Nanobody design against a DUF503 domain-containing protein from Campylobacterota

Target sequence: MLIIHALITLDLPYITSLKGRRKILQSIKEKLKNKNVAVADLSGEYAKEGLLELVFFASSQNDANNKIQNLHKFLDDNFPDIRYTLEYEIV

Starting nanobody (VHH), numbered sequentially along the chain: QVQLQESGGGLVQAGGSLRLSCAASGTTFRIILMGWYRQAPGKEREFVATINIFGSTDYADSVKGRFTISRDNAKNTVYLQMNSLKPEDTAVYYCAVRLGLGGLQDYWGQGTQVTVSS

All structures and outcomes here are computed predictions, and none has been tested experimentally.

1. T50->S/F54->M on the binder is expected to greatly weaken the complex with the target. In the starting design, binder T50 rests against target Y46, while F54, also in CDR2, lies across target D11, R83, Y84 and T85. Serine removes a methyl group and methionine replaces a flat ring with a flexible chain, so either could loosen the packing, but the variant has no reliable pose to inspect. The starting design remains the parent, meaning the best design so far.

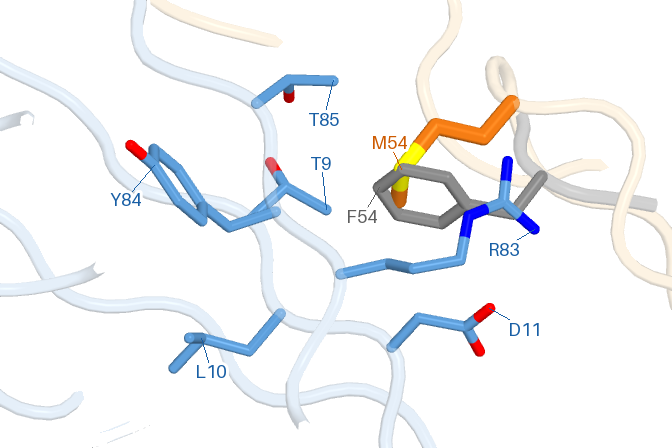
Binder F54->M beside target D11, R83, Y84 and T85, with the old side chain in gray, the new one in orange and target residues in blue. Here and below, any dashes link polar atoms that lie close in one sampled model; some don't hold up in repeat predictions, and the text doesn't count them.

2. Incorporating G100->P/L101->Q is predicted to reduce affinity sharply. In the parent's CDR3, G100 only grazes target L7 and E87, but L101 nestles against target H5, L7, E87, Y88 and E89. The variant cannot be placed with confidence. Glutamine may be too polar for that patch, or proline may distort the loop by restricting its backbone. Neither mutation is kept.

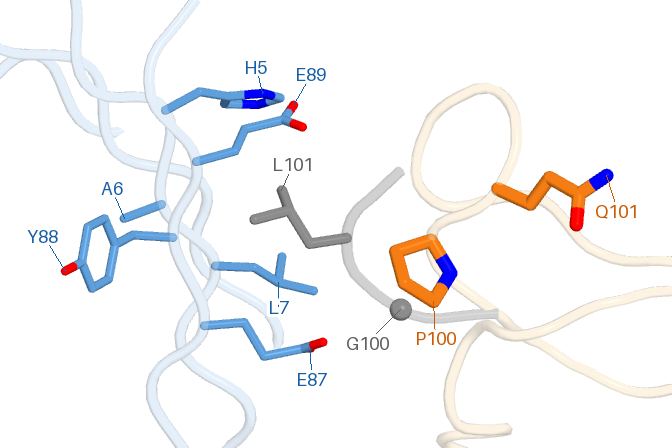
Binder G100->P/L101->Q laid onto the parent's pose, near target H5, L7, E87, Y88 and E89.

3. Variant L33->Y/L101->N has much lower predicted affinity than the parent. Binder L33 in CDR1 originally touches target Y46 and E49, where a larger tyrosine might be crowded. Asparagine puts a short polar amide in place of the leucine beside target L7 and Y88. With no dependable model of the complex, both explanations are tentative, and the parent stays.

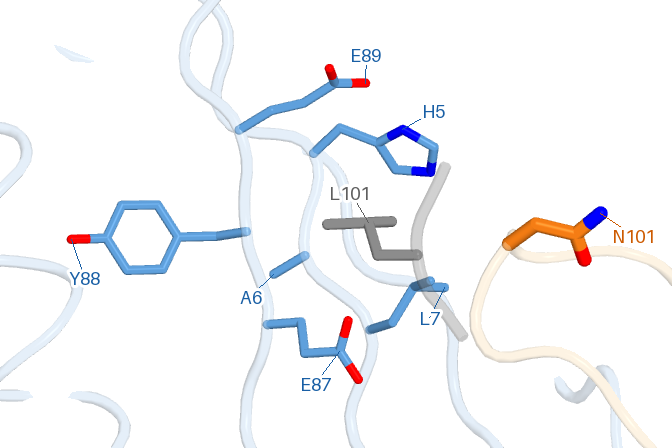
Binder L101->N with target H5, L7, E87, Y88 and E89.

4. The R30->Q/Q105->A variant's modelled binding outperforms the parent's. Binder R30 in CDR1 only brushes target T85 and E87, whereas Q30 hydrogen-bonds to T85, packs against E87 and makes a backbone hydrogen bond with it. Binder position 105 in CDR3 has no steady contact before or after, so the shorter, neutral side chain at 30 is the likelier cause, though it is not tested alone. Binder F29 and I32 gain packing on target E87 and T9, respectively, and binder F54 gains a backbone hydrogen bond to target R83. Binder L33 and D58 lose packing on target E49 and K48, respectively. Both mutations are carried forward.

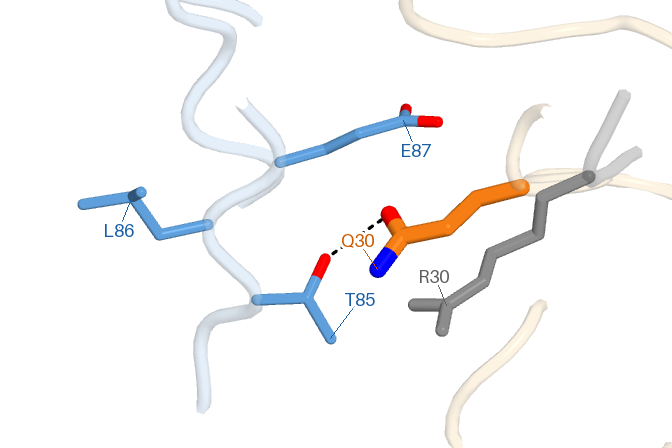
Binder R30->Q with target T85, L86 and E87.

5. With R98->L/L101->I, the binder is predicted to rank far below the parent. Replacing binder R98 in CDR3 removes its salt bridge to target E49. Binder L101 now has a backbone hydrogen bond to target E87 as well as its packing, and isoleucine, though also hydrophobic, branches closer to the backbone and may fit poorly. No convincing pose emerges, and the pair is dropped.

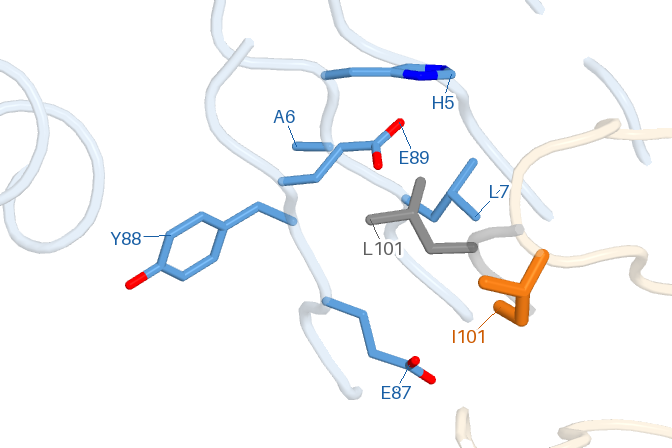
Binder L101->I among target H5, L7, E87, Y88 and E89.

6. I32->S/L101->R is expected to weaken the complex severely. Binder I32 in CDR1 sits against target T9 and L51, and serine offers much less nonpolar surface. Arginine at binder position 101 might seem suited to target E87 and E89, but it also brings a long, charged group near hydrophobic target L7. The variant's placement is uncertain, so lost packing is only an inference. The parent is retained.

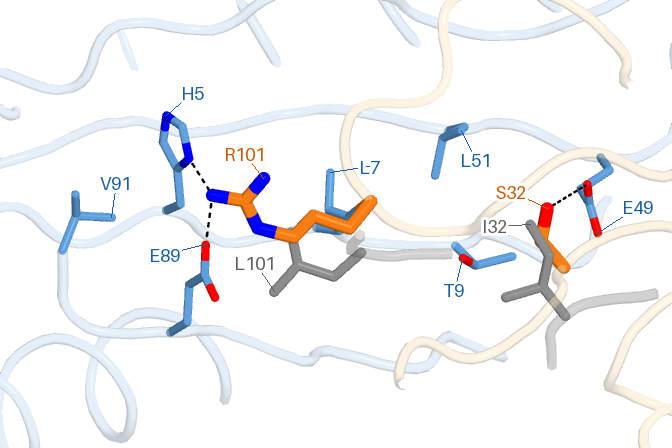
Binder I32->S/L101->R with target H5, L7, T9, L51 and E89.

7. Incorporating Q30->N/F54->W is predicted to cause a large drop in affinity. Both mutations are conservative, yet no trustworthy pose results. Asparagine is one carbon shorter than binder Q30 and may not reach target T85. Tryptophan may be too large for the site of binder F54, against target T9, D11 and R83 to T85. Both are discarded.

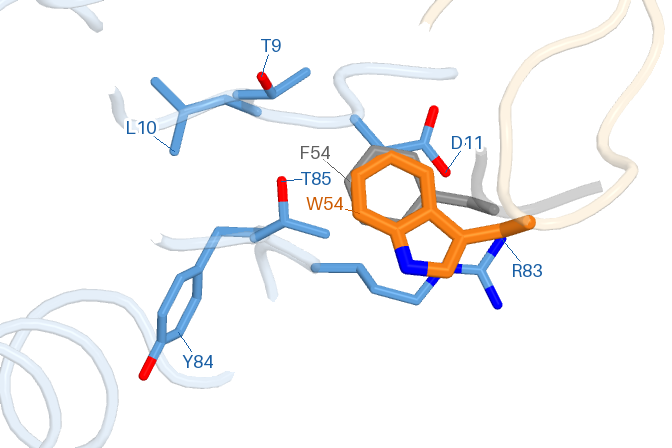
Binder F54->W beside target T9, D11, R83, Y84 and T85.

8. Variant D58->F/L104->F shows decreased computed affinity relative to the parent. Binder D58 in CDR2 only skims target Y46, while F58 packs against target T9, D11, Y46 and E49 in a different binding pose. In CDR3, binder L104 touches target L7 and L42, but F104 finds no lasting partner. The new aromatic contacts apparently do not make up for the original arrangement, and the parent stays.

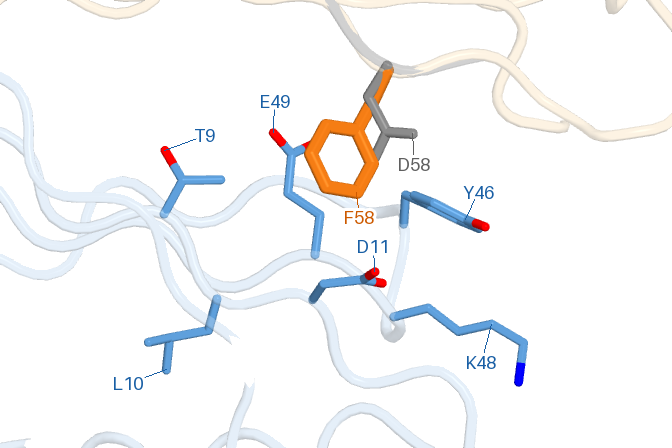
Binder D58->F near target T9, D11, Y46 and E49, with the parent laid onto the new pose.

9. The L33->R/R98->L variant's predicted binding surpasses the parent's. Binder L33 hardly reaches target E49, but R33 forms a salt bridge with it and packs against both it and target Y46. Binder position 98 gives up its own bridge, leaving L98 in faint contact with target E49 and L51. In effect, the positive charge moves from CDR3 to CDR1, where arginine seems to supply packing as well as charge pairing. This variant becomes the parent. Its tolerance of R98->L points toward L101->I in trial 5, although that variant also lacks a replacement bridge.

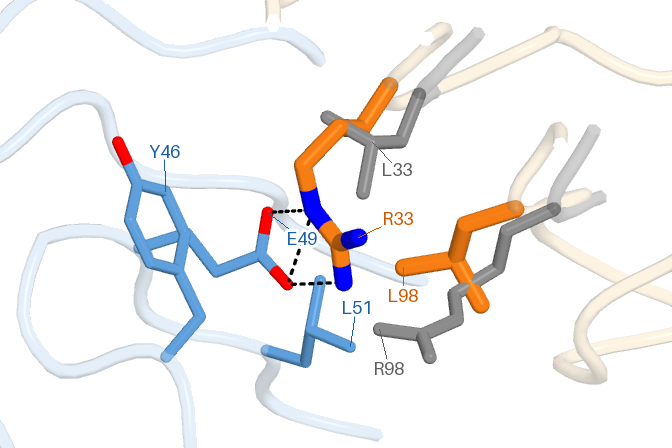
Binder L33->R/R98->L with target Y46, E49 and L51.

10. With S56->Y/D58->K, the binder is expected to fall far below the parent. Binder S56 in CDR2 hydrogen-bonds to target D11 and R83, and binder D58 now leans on target Y46. Tyrosine carries its hydroxyl much farther out, probably breaking those bonds, while lysine reverses a charge near target K48. The complex is too uncertain to confirm either idea, and neither mutation is kept.

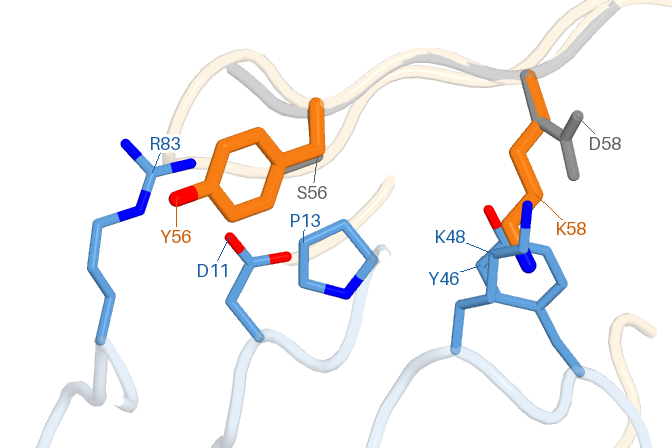
Binder S56->Y/D58->K laid onto the parent's pose, near target D11, Y46, K48 and R83.

11. F29->S/R33->I is expected to leave the complex much weaker. In CDR1, binder F29 packs against target E87, and serine lacks the ring to do so. Isoleucine cannot reproduce the salt bridge from binder R33 to target E49, and binder L98 offers no substitute. Either loss could explain why no clear pose is found. The parent is unchanged.

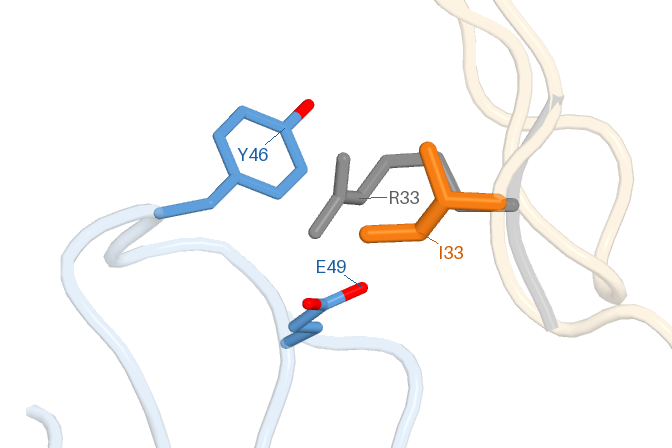
Binder R33->I laid onto the parent's pose, beside target Y46 and E49.

12. Incorporating F54->S/L104->V is predicted to cut affinity steeply. Serine removes the binder ring that covers target T9, D11 and R83 to T85, and valine shortens the side chain that reaches target L7 and L42. The variant has no well-defined pose, plausibly because two loops lose packing at once. It is set aside.

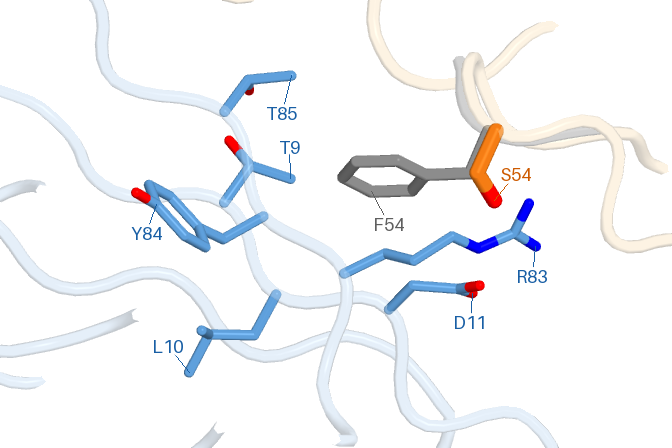
Binder F54->S laid onto the parent's pose, near target T9, D11, R83, Y84 and T85.

13. Variant S56->T/D106->W has increased predicted affinity relative to the parent. Binder T56 keeps serine's hydrogen bond to target D11, loses the one to target R83 and gains packing on target P13. Threonine seems to suit the site by retaining a short-reach hydroxyl while adding a methyl group. Binder F54 also stops packing on target T9. Binder position 106 in CDR3 makes no persistent contact in either form, so contacts do not explain any contribution it makes. Both mutations enter the parent.

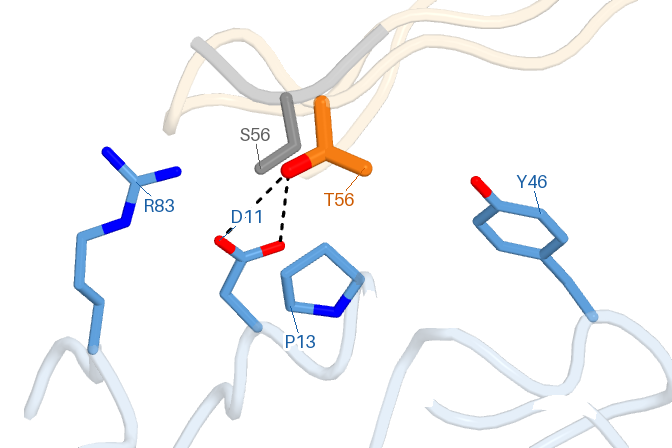
Binder S56->T with target D11, P13, Y46 and R83.

14. The F54->V/L104->E variant's modelled binding falls far short of the parent's. Valine is hydrophobic but probably too small to span target D11 and R83 to T85 as binder F54 does. Binder L104 now meets target L7 and L42 only lightly, yet glutamate would put a charge beside these nonpolar residues. No reliable pose separates the possibilities, and the parent stands.

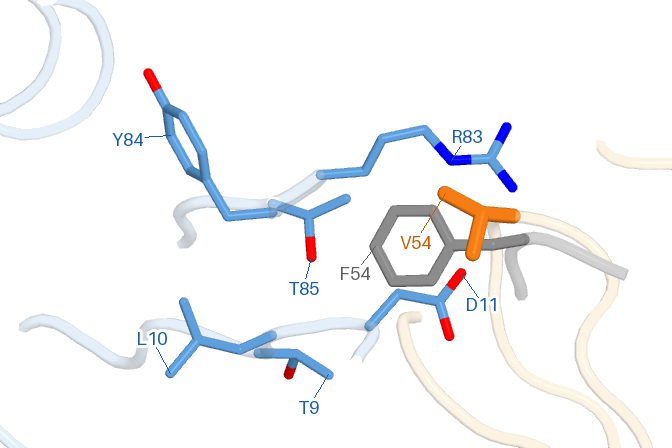
Binder F54->V beside target D11, R83, Y84 and T85.

15. With F54->N/T56->I, the binder is predicted to rank below the parent. Neither new residue holds a steady contact, so CDR2 loses the ring packing, the backbone bond to target R83, the hydrogen bond to target D11 and the contact with target P13. The pose shifts, and binder Q30 loses its bond to target T85 and packing on target E87, while binder I32 leaves target L51. Binder framework residues step in: Y37 packs on target E45, R45 forms a salt bridge with it, and F47 meets target Y46. These gains appear insufficient, and the variant is dropped.

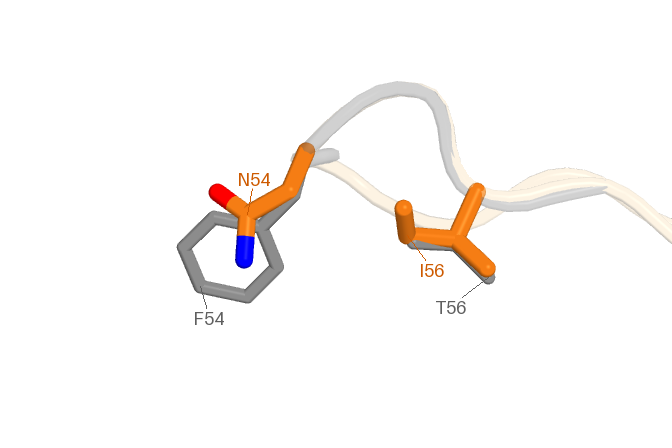
Binder F54->N/T56->I with the parent laid onto the new pose and no target residue close enough to draw.

16. Q30->T/L101->Y is expected to weaken the complex greatly. Binder T30 still hydrogen-bonds to target E87 but loses glutamine's packing there and its bond to target T85. Binder Y101 covers the same patch as leucine, trading the backbone bond with target E87 for hydrogen bonds to target H5, and binder L104 gains packing on target L51. The losses may matter, but the contacts do not readily explain so large a drop. The parent is kept.

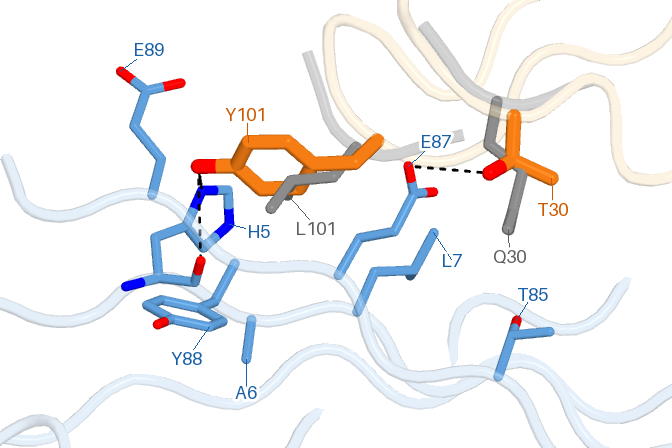
Binder Q30->T/L101->Y with target H5, L7, T85, E87, Y88 and E89.

The best design comes from trial 13 and carries R30->Q/L33->R/S56->T/R98->L/Q105->A/D106->W. Its predicted binding is far better than that of the starting design.

Final sequence: QVQLQESGGGLVQAGGSLRLSCAASGTTFQIIRMGWYRQAPGKEREFVATINIFGTTDYADSVKGRFTISRDNAKNTVYLQMNSLKPEDTAVYYCAVLLGLGGLAWYWGQGTQVTVSS

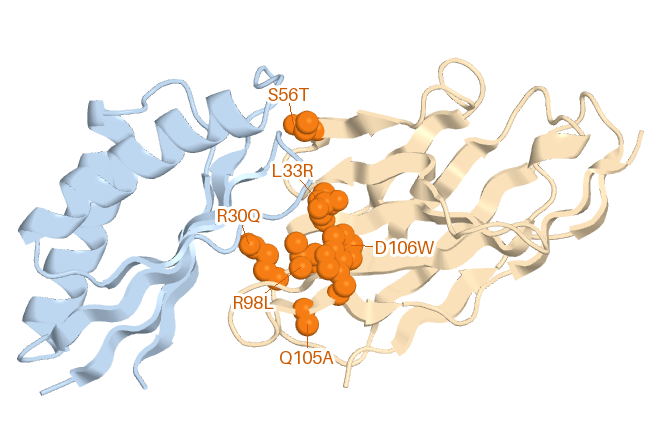
The final complex, with the target in pale blue, the binder in pale orange and side chains that differ from the start as orange spheres.

The predictions favor a binder that keeps F54 against target D11 and R83 to T85, and L101 against target H5, L7 and E87 to E89. Every variant replacing either fares worse, even with similar chemistry, although each also carries a second mutation.

Around these, they favor binder side chains of matching reach and polarity: glutamine at 30 for target T85 and E87, arginine at 33 for target Y46 and E49, and threonine at 56 for target D11 and P13. Unchanged binder residues complete the modelled interface, with I32 on target T9 and L51, T50 on target Y46, N52 hydrogen-bonded to target D11 and D58 salt-bridged to target K48. The predictions argue against reshaping binder F54 or L101, leaving target E49 without a positive partner, losing the small hydroxyl side chain beside target D11, and placing an aromatic or positive residue at binder position 58.